The binder covers a largely polar patch on the BRCT domain of Helicobacter pylori DNA ligase, where two helices, the end of a strand and nearby loops present arginine, lysine, glutamine and serine side chains. It is an 87-residue minibinder that meets this surface with two helices of its own. All structures and changes in binding described here are computed predictions, not experimental observations.

Target sequence: KSSSVFNNKTIVLTGTLSKPRQEYAQMLENLGAKISSSVSAKTDFLIAGENPGSKLALAQKHGVSVLNEEELLKRLKELD

Starting binder: MSLEEREAELAEEIKITSSSILDTISYIEEYTEYIGKKVKSGEASKEERKRFVKFLKEMRKELRRLFKRLKKLKKEHEEVVEKLENQ

This is the structural model for those sequences.
């Protein structure tokens, strides 16, 4: 409950998700994550929706772990 | 690295930085629309409005960072192009 894979992680959300990004951002913040709008070497996860743009390529360049919406939901479900 | 390779690298970084600015603006528009609907329906709590204000402050900081980076990249790119033209 108190510890999750997202605790103290820096996460970027990009592209179109099935819910407004701020709903996912709130969920992740409640799990201890820090939400950023920009990908850098300090980013732990990029959550990429539809049409993620060049942020996907930037995440790959920095070796940032990329999750699509299905993968994010799977990890959130495992915390239940 | 060659001047030609450096020029191509800077052009790509400019493209990436510009895309990041556009996505940041898109996120601001998305969240603003979301919170606007909740205010209209009377469902925007004090906590949600405070969170939105905090979000806007962070987005302003991020946009300042991105524009500063873009300006620096464009200046460096112009310098490389000038060197290539003067070969």
């Amino acid at each position: 409950k108190s510890s999750s894979v997202f605790n103290n992680k820096t996460i970027v959300l990009t592209g179109t998700l099935s819910k407004p990004r701020q709903e996912y951002a709130q969920m992740l913040e409640n799990l201890g994550a820090k939400i950023s709008s920009s990908v850098s070497a300090k980013t732990d996860f990029l959550i990429a929706g539809e049409n993620p743009g060049s942020k996907l390529a930037l995440a790959q360049k920095h070796g940032v772990s990329v999750l699509n919406e299905e993968e994010l939901l799977k990890r959130l479900k495992e915390l239940d | 690295m060659s001047l030609e390779e450096r020029e191509a690298e800077l052009a790509e970084e400019i493209k990436i930085t510009s895309s990041s600015i556009l996505d940041t603006i898109s996120y601001i528009e998305e969240y603003t629309e979301y919170i606007g609907k909740k205010v209209k329906s009377g469902e925007a709590s004090k906590e949600e409005r405070k969170r939105f204000v905090k979000f806007l402050k962070e987005m302003r900081k991020e946009l300042r960072r991105l524009f500063k980076r873009l300006k620096k990249l464009k200046k460096e790119h112009e310098e490389v192009v000038e060197k290539l033209e003067n070969q």

Each design is made from the baseline, the best binder so far, and compared with it. Mutations always refer to the binder.

The first design is p.Ile16Thr/p.Ser19Gln/p.Tyr27Glu/p.Met59Leu. In the starting binder, Ile16 and Ser19 contact target Ser54, Tyr27 rests against target Arg21, and Met59 against target Ser37. The combination is predicted to be harmful and is dropped. It yields no reliable binding pose, so the loss cannot be traced to a particular contact.

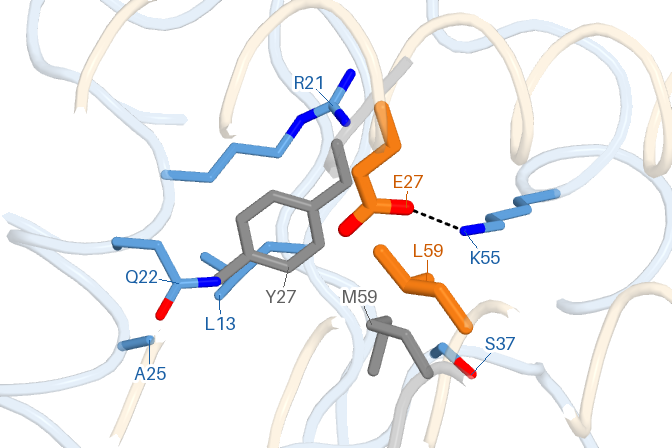
Mutations p.Tyr27Glu/p.Met59Leu near target Arg21, Gln22 and Ser37, with old side chains gray, new ones orange and target residues blue. Dashes in these pictures mark polar contacts in a single prediction; the text goes by what most predictions agree on, which may be fewer bonds.

In p.Ser20Glu, a serine that only grazes target Lys55 becomes a longer, acidic residue. The change is predicted to be harmless but brings no gain, and the baseline stays. Glu20 lies against Lys55 without forming a salt bridge, which may be why the added charge earns little.

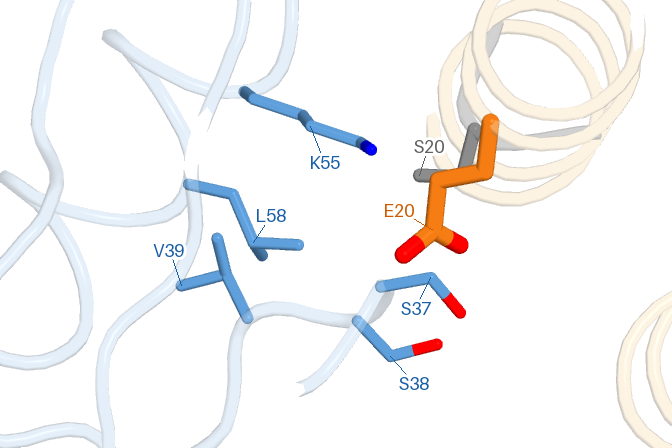
Mutation p.Ser20Glu beside target Ser38, Lys55 and Leu58.

Next, p.Ser19Asp replaces a first-helix serine that hydrogen-bonds to target Ser54. The result is a predicted gain, and Asp19 joins the baseline. It keeps the hydrogen bond and also packs against Ser54. A short carboxylate is a good acceptor for a hydroxyl, and probably fits this spot more snugly.

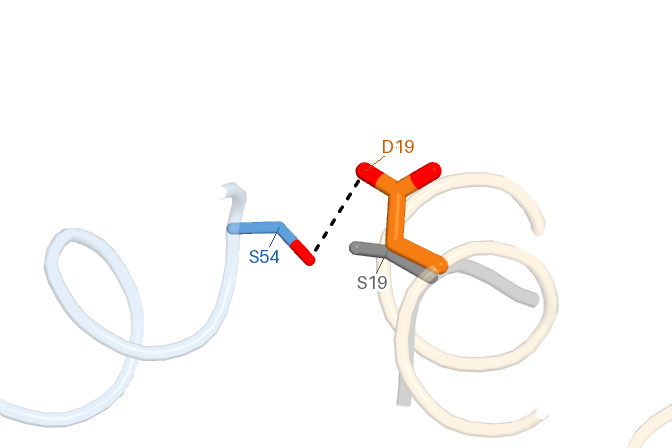
Mutation p.Ser19Asp next to target Ser54.

The design p.Ile16Arg/p.Asp23Glu/p.Ser26Gln/p.Phe55Gln alters both helices. Ile16 now touches target Leu58, while Asp23 hydrogen-bonds to target Thr14 and forms salt bridges with Arg21 and Lys55. Binder Ser26 and Phe55 skim target Arg21 and Gln22, respectively. A large predicted loss rules the design out, and no dependable pose emerges. Disturbing the well-connected Asp23 is a plausible cause, though the other mutations could be responsible.

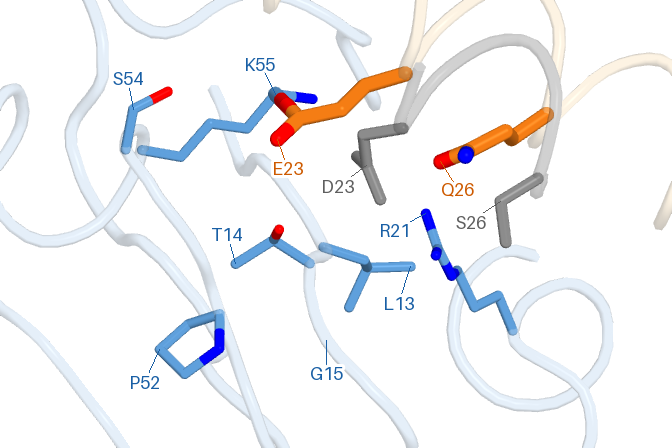
Mutations p.Asp23Glu/p.Ser26Gln near target Thr14, Arg21 and Lys55.

With p.Glu78Lys, the charge is reversed at a second-helix position that has no lasting target contact. This design is level with the baseline by the score and is not kept. Lys78 makes no stable contact either, so it is probably too distant to matter.

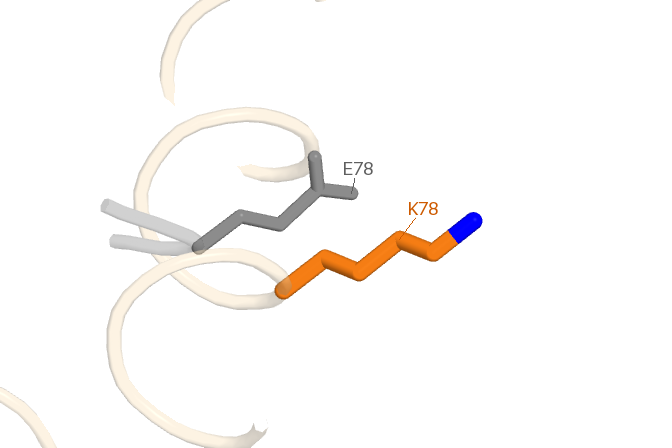
Mutation p.Glu78Lys, with no target residue close enough to draw.

In p.Asp23Thr/p.Tyr34Arg/p.Met59His/p.Glu62Tyr, the aspartate linking target Thr14, Arg21 and Lys55 changes again. Tyr34 touches target Glu23, Met59 brushes target Ser37, and Glu62 contacts target Ser37 and Ser38. The design is inferior by the score and is set aside. Its pose is uncertain, but removing an acid from between two basic residues could well contribute.

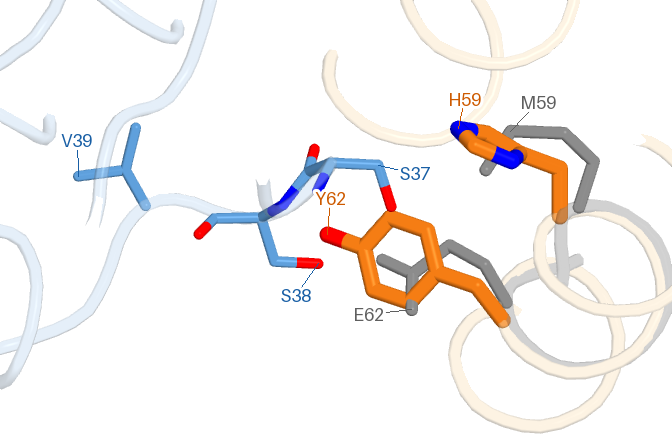
Mutations p.Met59His/p.Glu62Tyr, laid onto the earlier design's pose, near target Ser37, Ser38 and Val39.

The mutation p.Tyr27Asp removes a first-helix aromatic residue that leans on target Arg21 and hydrogen-bonds to Gln22. It is predicted to be very helpful and is carried forward. Asp27 preserves both contacts, and binder Arg51 and Phe55 now reach Gln22 too, although binder Glu30 loses its salt bridge to Arg21. The smaller side chain seems to let the second helix close in on Gln22, and its charge should suit the neighboring arginine.

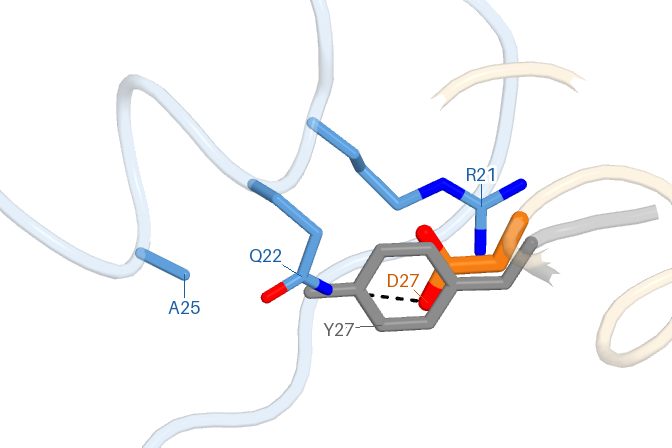
Mutation p.Tyr27Asp beside target Arg21, Gln22 and Ala25.

Then comes p.Lys15Tyr/p.Ser20Glu/p.Thr24Asp/p.Glu62Lys. Lys15 and Ser20 only skim target Ser54 and Lys55, respectively, Thr24 has no stable partner, and Glu62 rests on target Ser37. Together the mutations give a predicted gain, and all enter the baseline. Tyr15 makes no lasting contact, Glu20 hydrogen-bonds to target Ser38 and lies along Lys55, and Asp24 forms a salt bridge with that lysine. Lys62 hydrogen-bonds to Ser37 and Ser38, though it brings a like charge near Lys55. Extra acid around Lys55 may explain the gain, but this design alone cannot apportion credit.

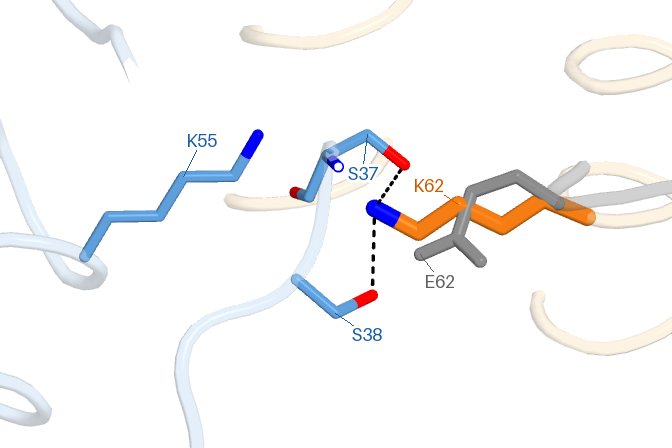
Mutation p.Glu62Lys near target Ser37, Ser38 and Lys55.

The design p.Asp24Gly strips away the side chain that has just paired with target Lys55. It is predicted to be harmful, so Asp24 stays. The salt bridge disappears, binder Glu20 and Asp23 stop packing against Lys55, and Ile16 leaves target Ser54. This suggests that Asp24 helps organize the site, although glycine may also loosen the helix.

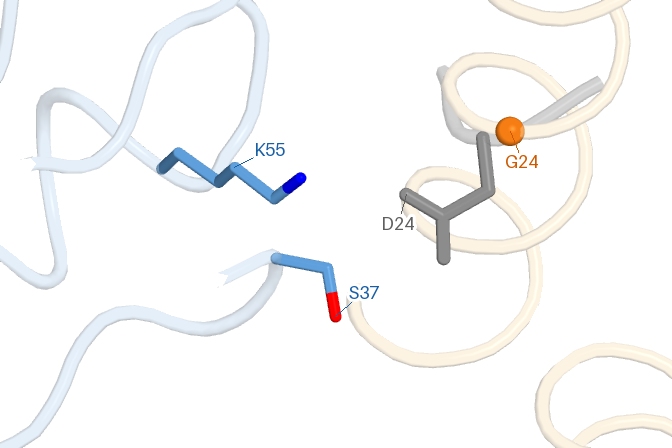
Mutation p.Asp24Gly near target Ser37 and Lys55.

On the second helix, p.Met59Tyr puts a ring in place of the methionine lying against target Ser37. The swap is predicted to be harmless, without a gain, and Met59 remains. Tyr59 makes the same contact, so this spot apparently accepts differently shaped side chains.

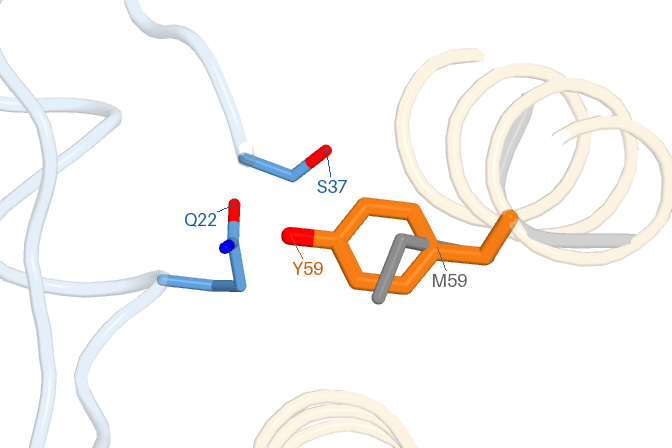
Mutation p.Met59Tyr near target Gln22 and Ser37.

The mutation p.Arg51Asn shortens a residue that runs along a target helix, hydrogen-bonding to Gln22, packing against Gln26 and pairing with Glu29. This design is far inferior by the score and is discarded. Asn51 holds no steady contact, binder Phe55 leaves Gln22, and binder Asp23 and Glu30 lose backbone-mediated hydrogen bonds with target Arg21. Asparagine likely lacks both the reach and the charge for this position.

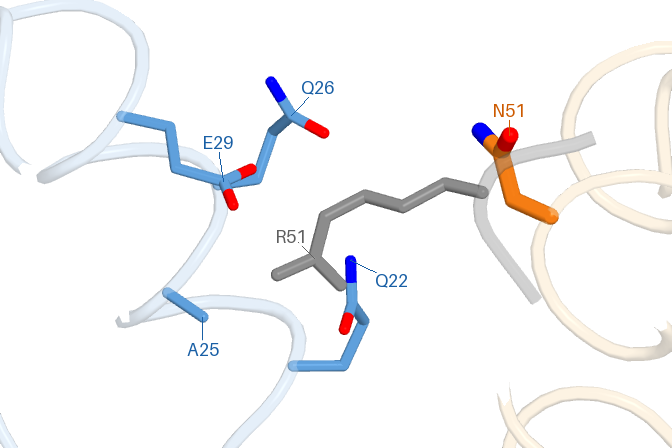
Mutation p.Arg51Asn facing target Gln22, Gln26 and Glu29.

The design p.Ile16His/p.Tyr31Gly/p.Glu48Asn/p.Lys62Asn spreads its changes across the interface. Ile16 sits against target Ser54 and Tyr31 against target Gln22, Glu48 scarcely meets target Gln26, and Lys62 bonds to target Ser37 and Ser38. Neither gain nor loss is predicted, and the baseline holds. His16 adds a hydrogen bond to Ser54, Gly31 and Asn48 hardly touch the target, Asn62 bonds only to Ser37, and binder Arg51 gains packing on target Ala25 and Glu29. These positions may be tolerant, or their effects may cancel.

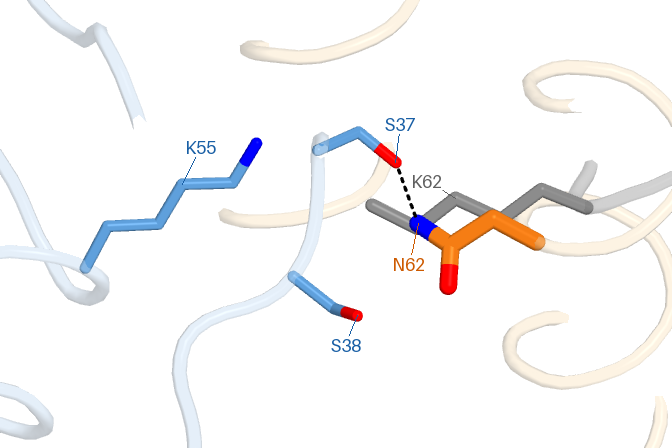
Mutation p.Lys62Asn near target Ser37, Ser38 and Lys55.

Taken alone, p.Lys62Glu restores the original residue where lysine hydrogen-bonds to target Ser37 and Ser38. The reversal is predicted to be harmless but no help, so Lys62 is retained. Glu62 makes only glancing contact with the serines, which suggests that the lysine's hydrogen bonds are not the main source of the earlier combined gain.

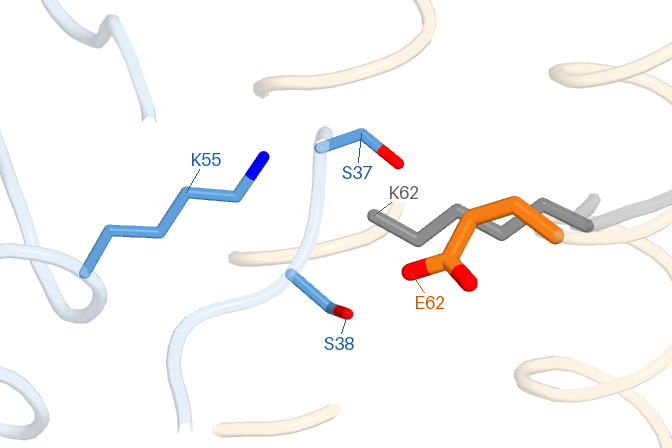
Mutation p.Lys62Glu near target Ser37, Ser38 and Lys55.

With p.Arg51Lys, another basic residue replaces the arginine that spans target Gln22, Gln26 and Glu29. The predicted loss is large, and Arg51 stays. Lys51 keeps only the salt bridge to Glu29, while Gln22 also loses its hydrogen bond with binder Asp27 and its packing with Phe55. Charge alone appears insufficient: arginine's broad guanidinium group can serve several partners at once, as neither lysine nor asparagine does here.

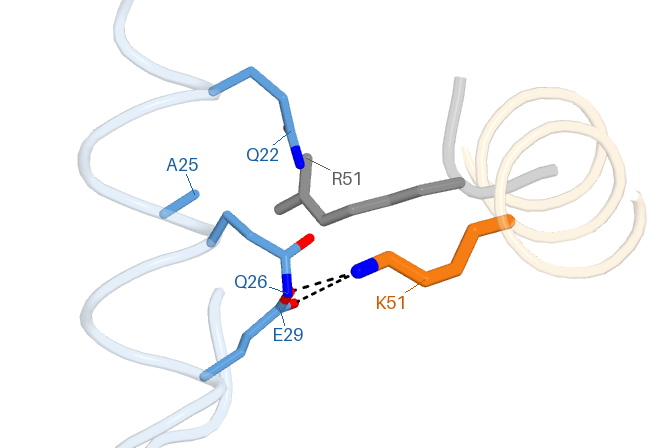
Mutation p.Arg51Lys facing target Gln22, Gln26 and Glu29.

The mutation p.Asp27Phe brings a ring back where aspartate nestles against target Arg21 and Gln22 and hydrogen-bonds to the latter. It is predicted to be harmful and is not adopted. Phe27 touches both residues but cannot make that bond, and binder Arg51 and Phe55 lose their hold on Gln22. As with tyrosine, bulk probably obstructs the second helix.

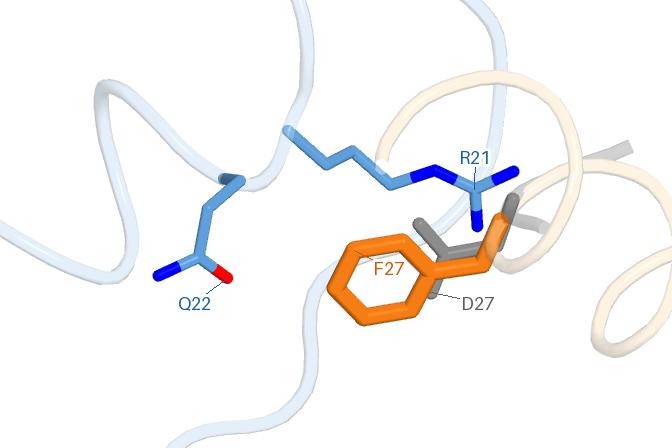
Mutation p.Asp27Phe beside target Arg21 and Gln22.

In p.Asp27Glu, the same aspartate against target Arg21 and Gln22 grows by one methylene group. A large predicted loss follows, leaving Asp27 in place. Glu27 still hydrogen-bonds to Gln22 and even gains a salt bridge to Arg21, but binder Asp23 loses its backbone hydrogen bond with Arg21, and Phe55 comes off Gln22. Shortness thus seems to matter more than charge, although the contacts do not explain why glutamate fares worse than phenylalanine.

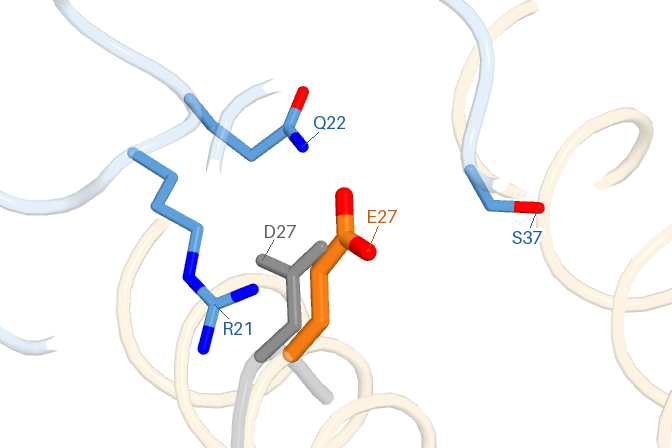
Mutation p.Asp27Glu beside target Arg21, Gln22 and Ser37.

The best design overall carries p.Lys15Tyr/p.Ser19Asp/p.Ser20Glu/p.Thr24Asp/p.Tyr27Asp/p.Glu62Lys. It is far superior to the starting binder by the score, and its interface is predicted with confidence.

Final binder: MSLEEREAELAEEIYITSDEILDDISDIEEYTEYIGKKVKSGEASKEERKRFVKFLKEMRKKLRRLFKRLKKLKKEHEEVVEKLENQ

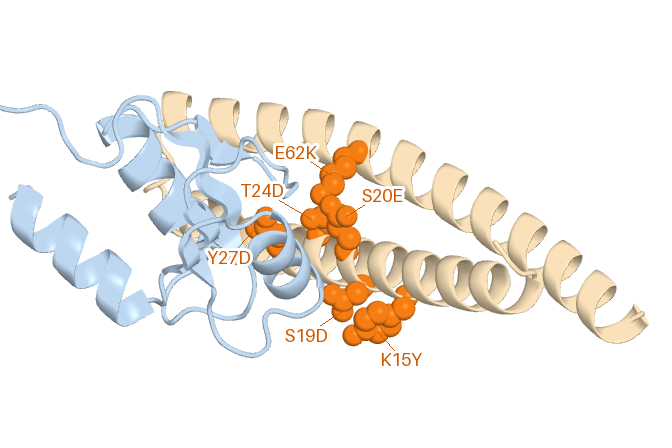
The whole final complex, with the target pale blue, the binder pale orange and side chains that differ from the start as orange spheres.

For this target, the predictions favor a row of short acidic side chains on the binder's first helix: Asp19 for target Ser54, Asp23 for Thr14, Arg21 and Lys55, Asp24 for Lys55, and Asp27 for Arg21 and Gln22. The case for Asp23 rests on its contacts and on combined mutations only. On the second helix they favor arginine at position 51, reaching across target Gln22, Gln26 and Glu29, with room for binder Phe55 to settle against Gln22. Binder positions 20, 59, 62 and 78 tolerate the single substitutions tried. The predictions disfavor glycine at 24, longer or aromatic side chains at 27, and lysine or asparagine at 51, so even a swap that preserves charge needs caution where the fit depends on length and shape.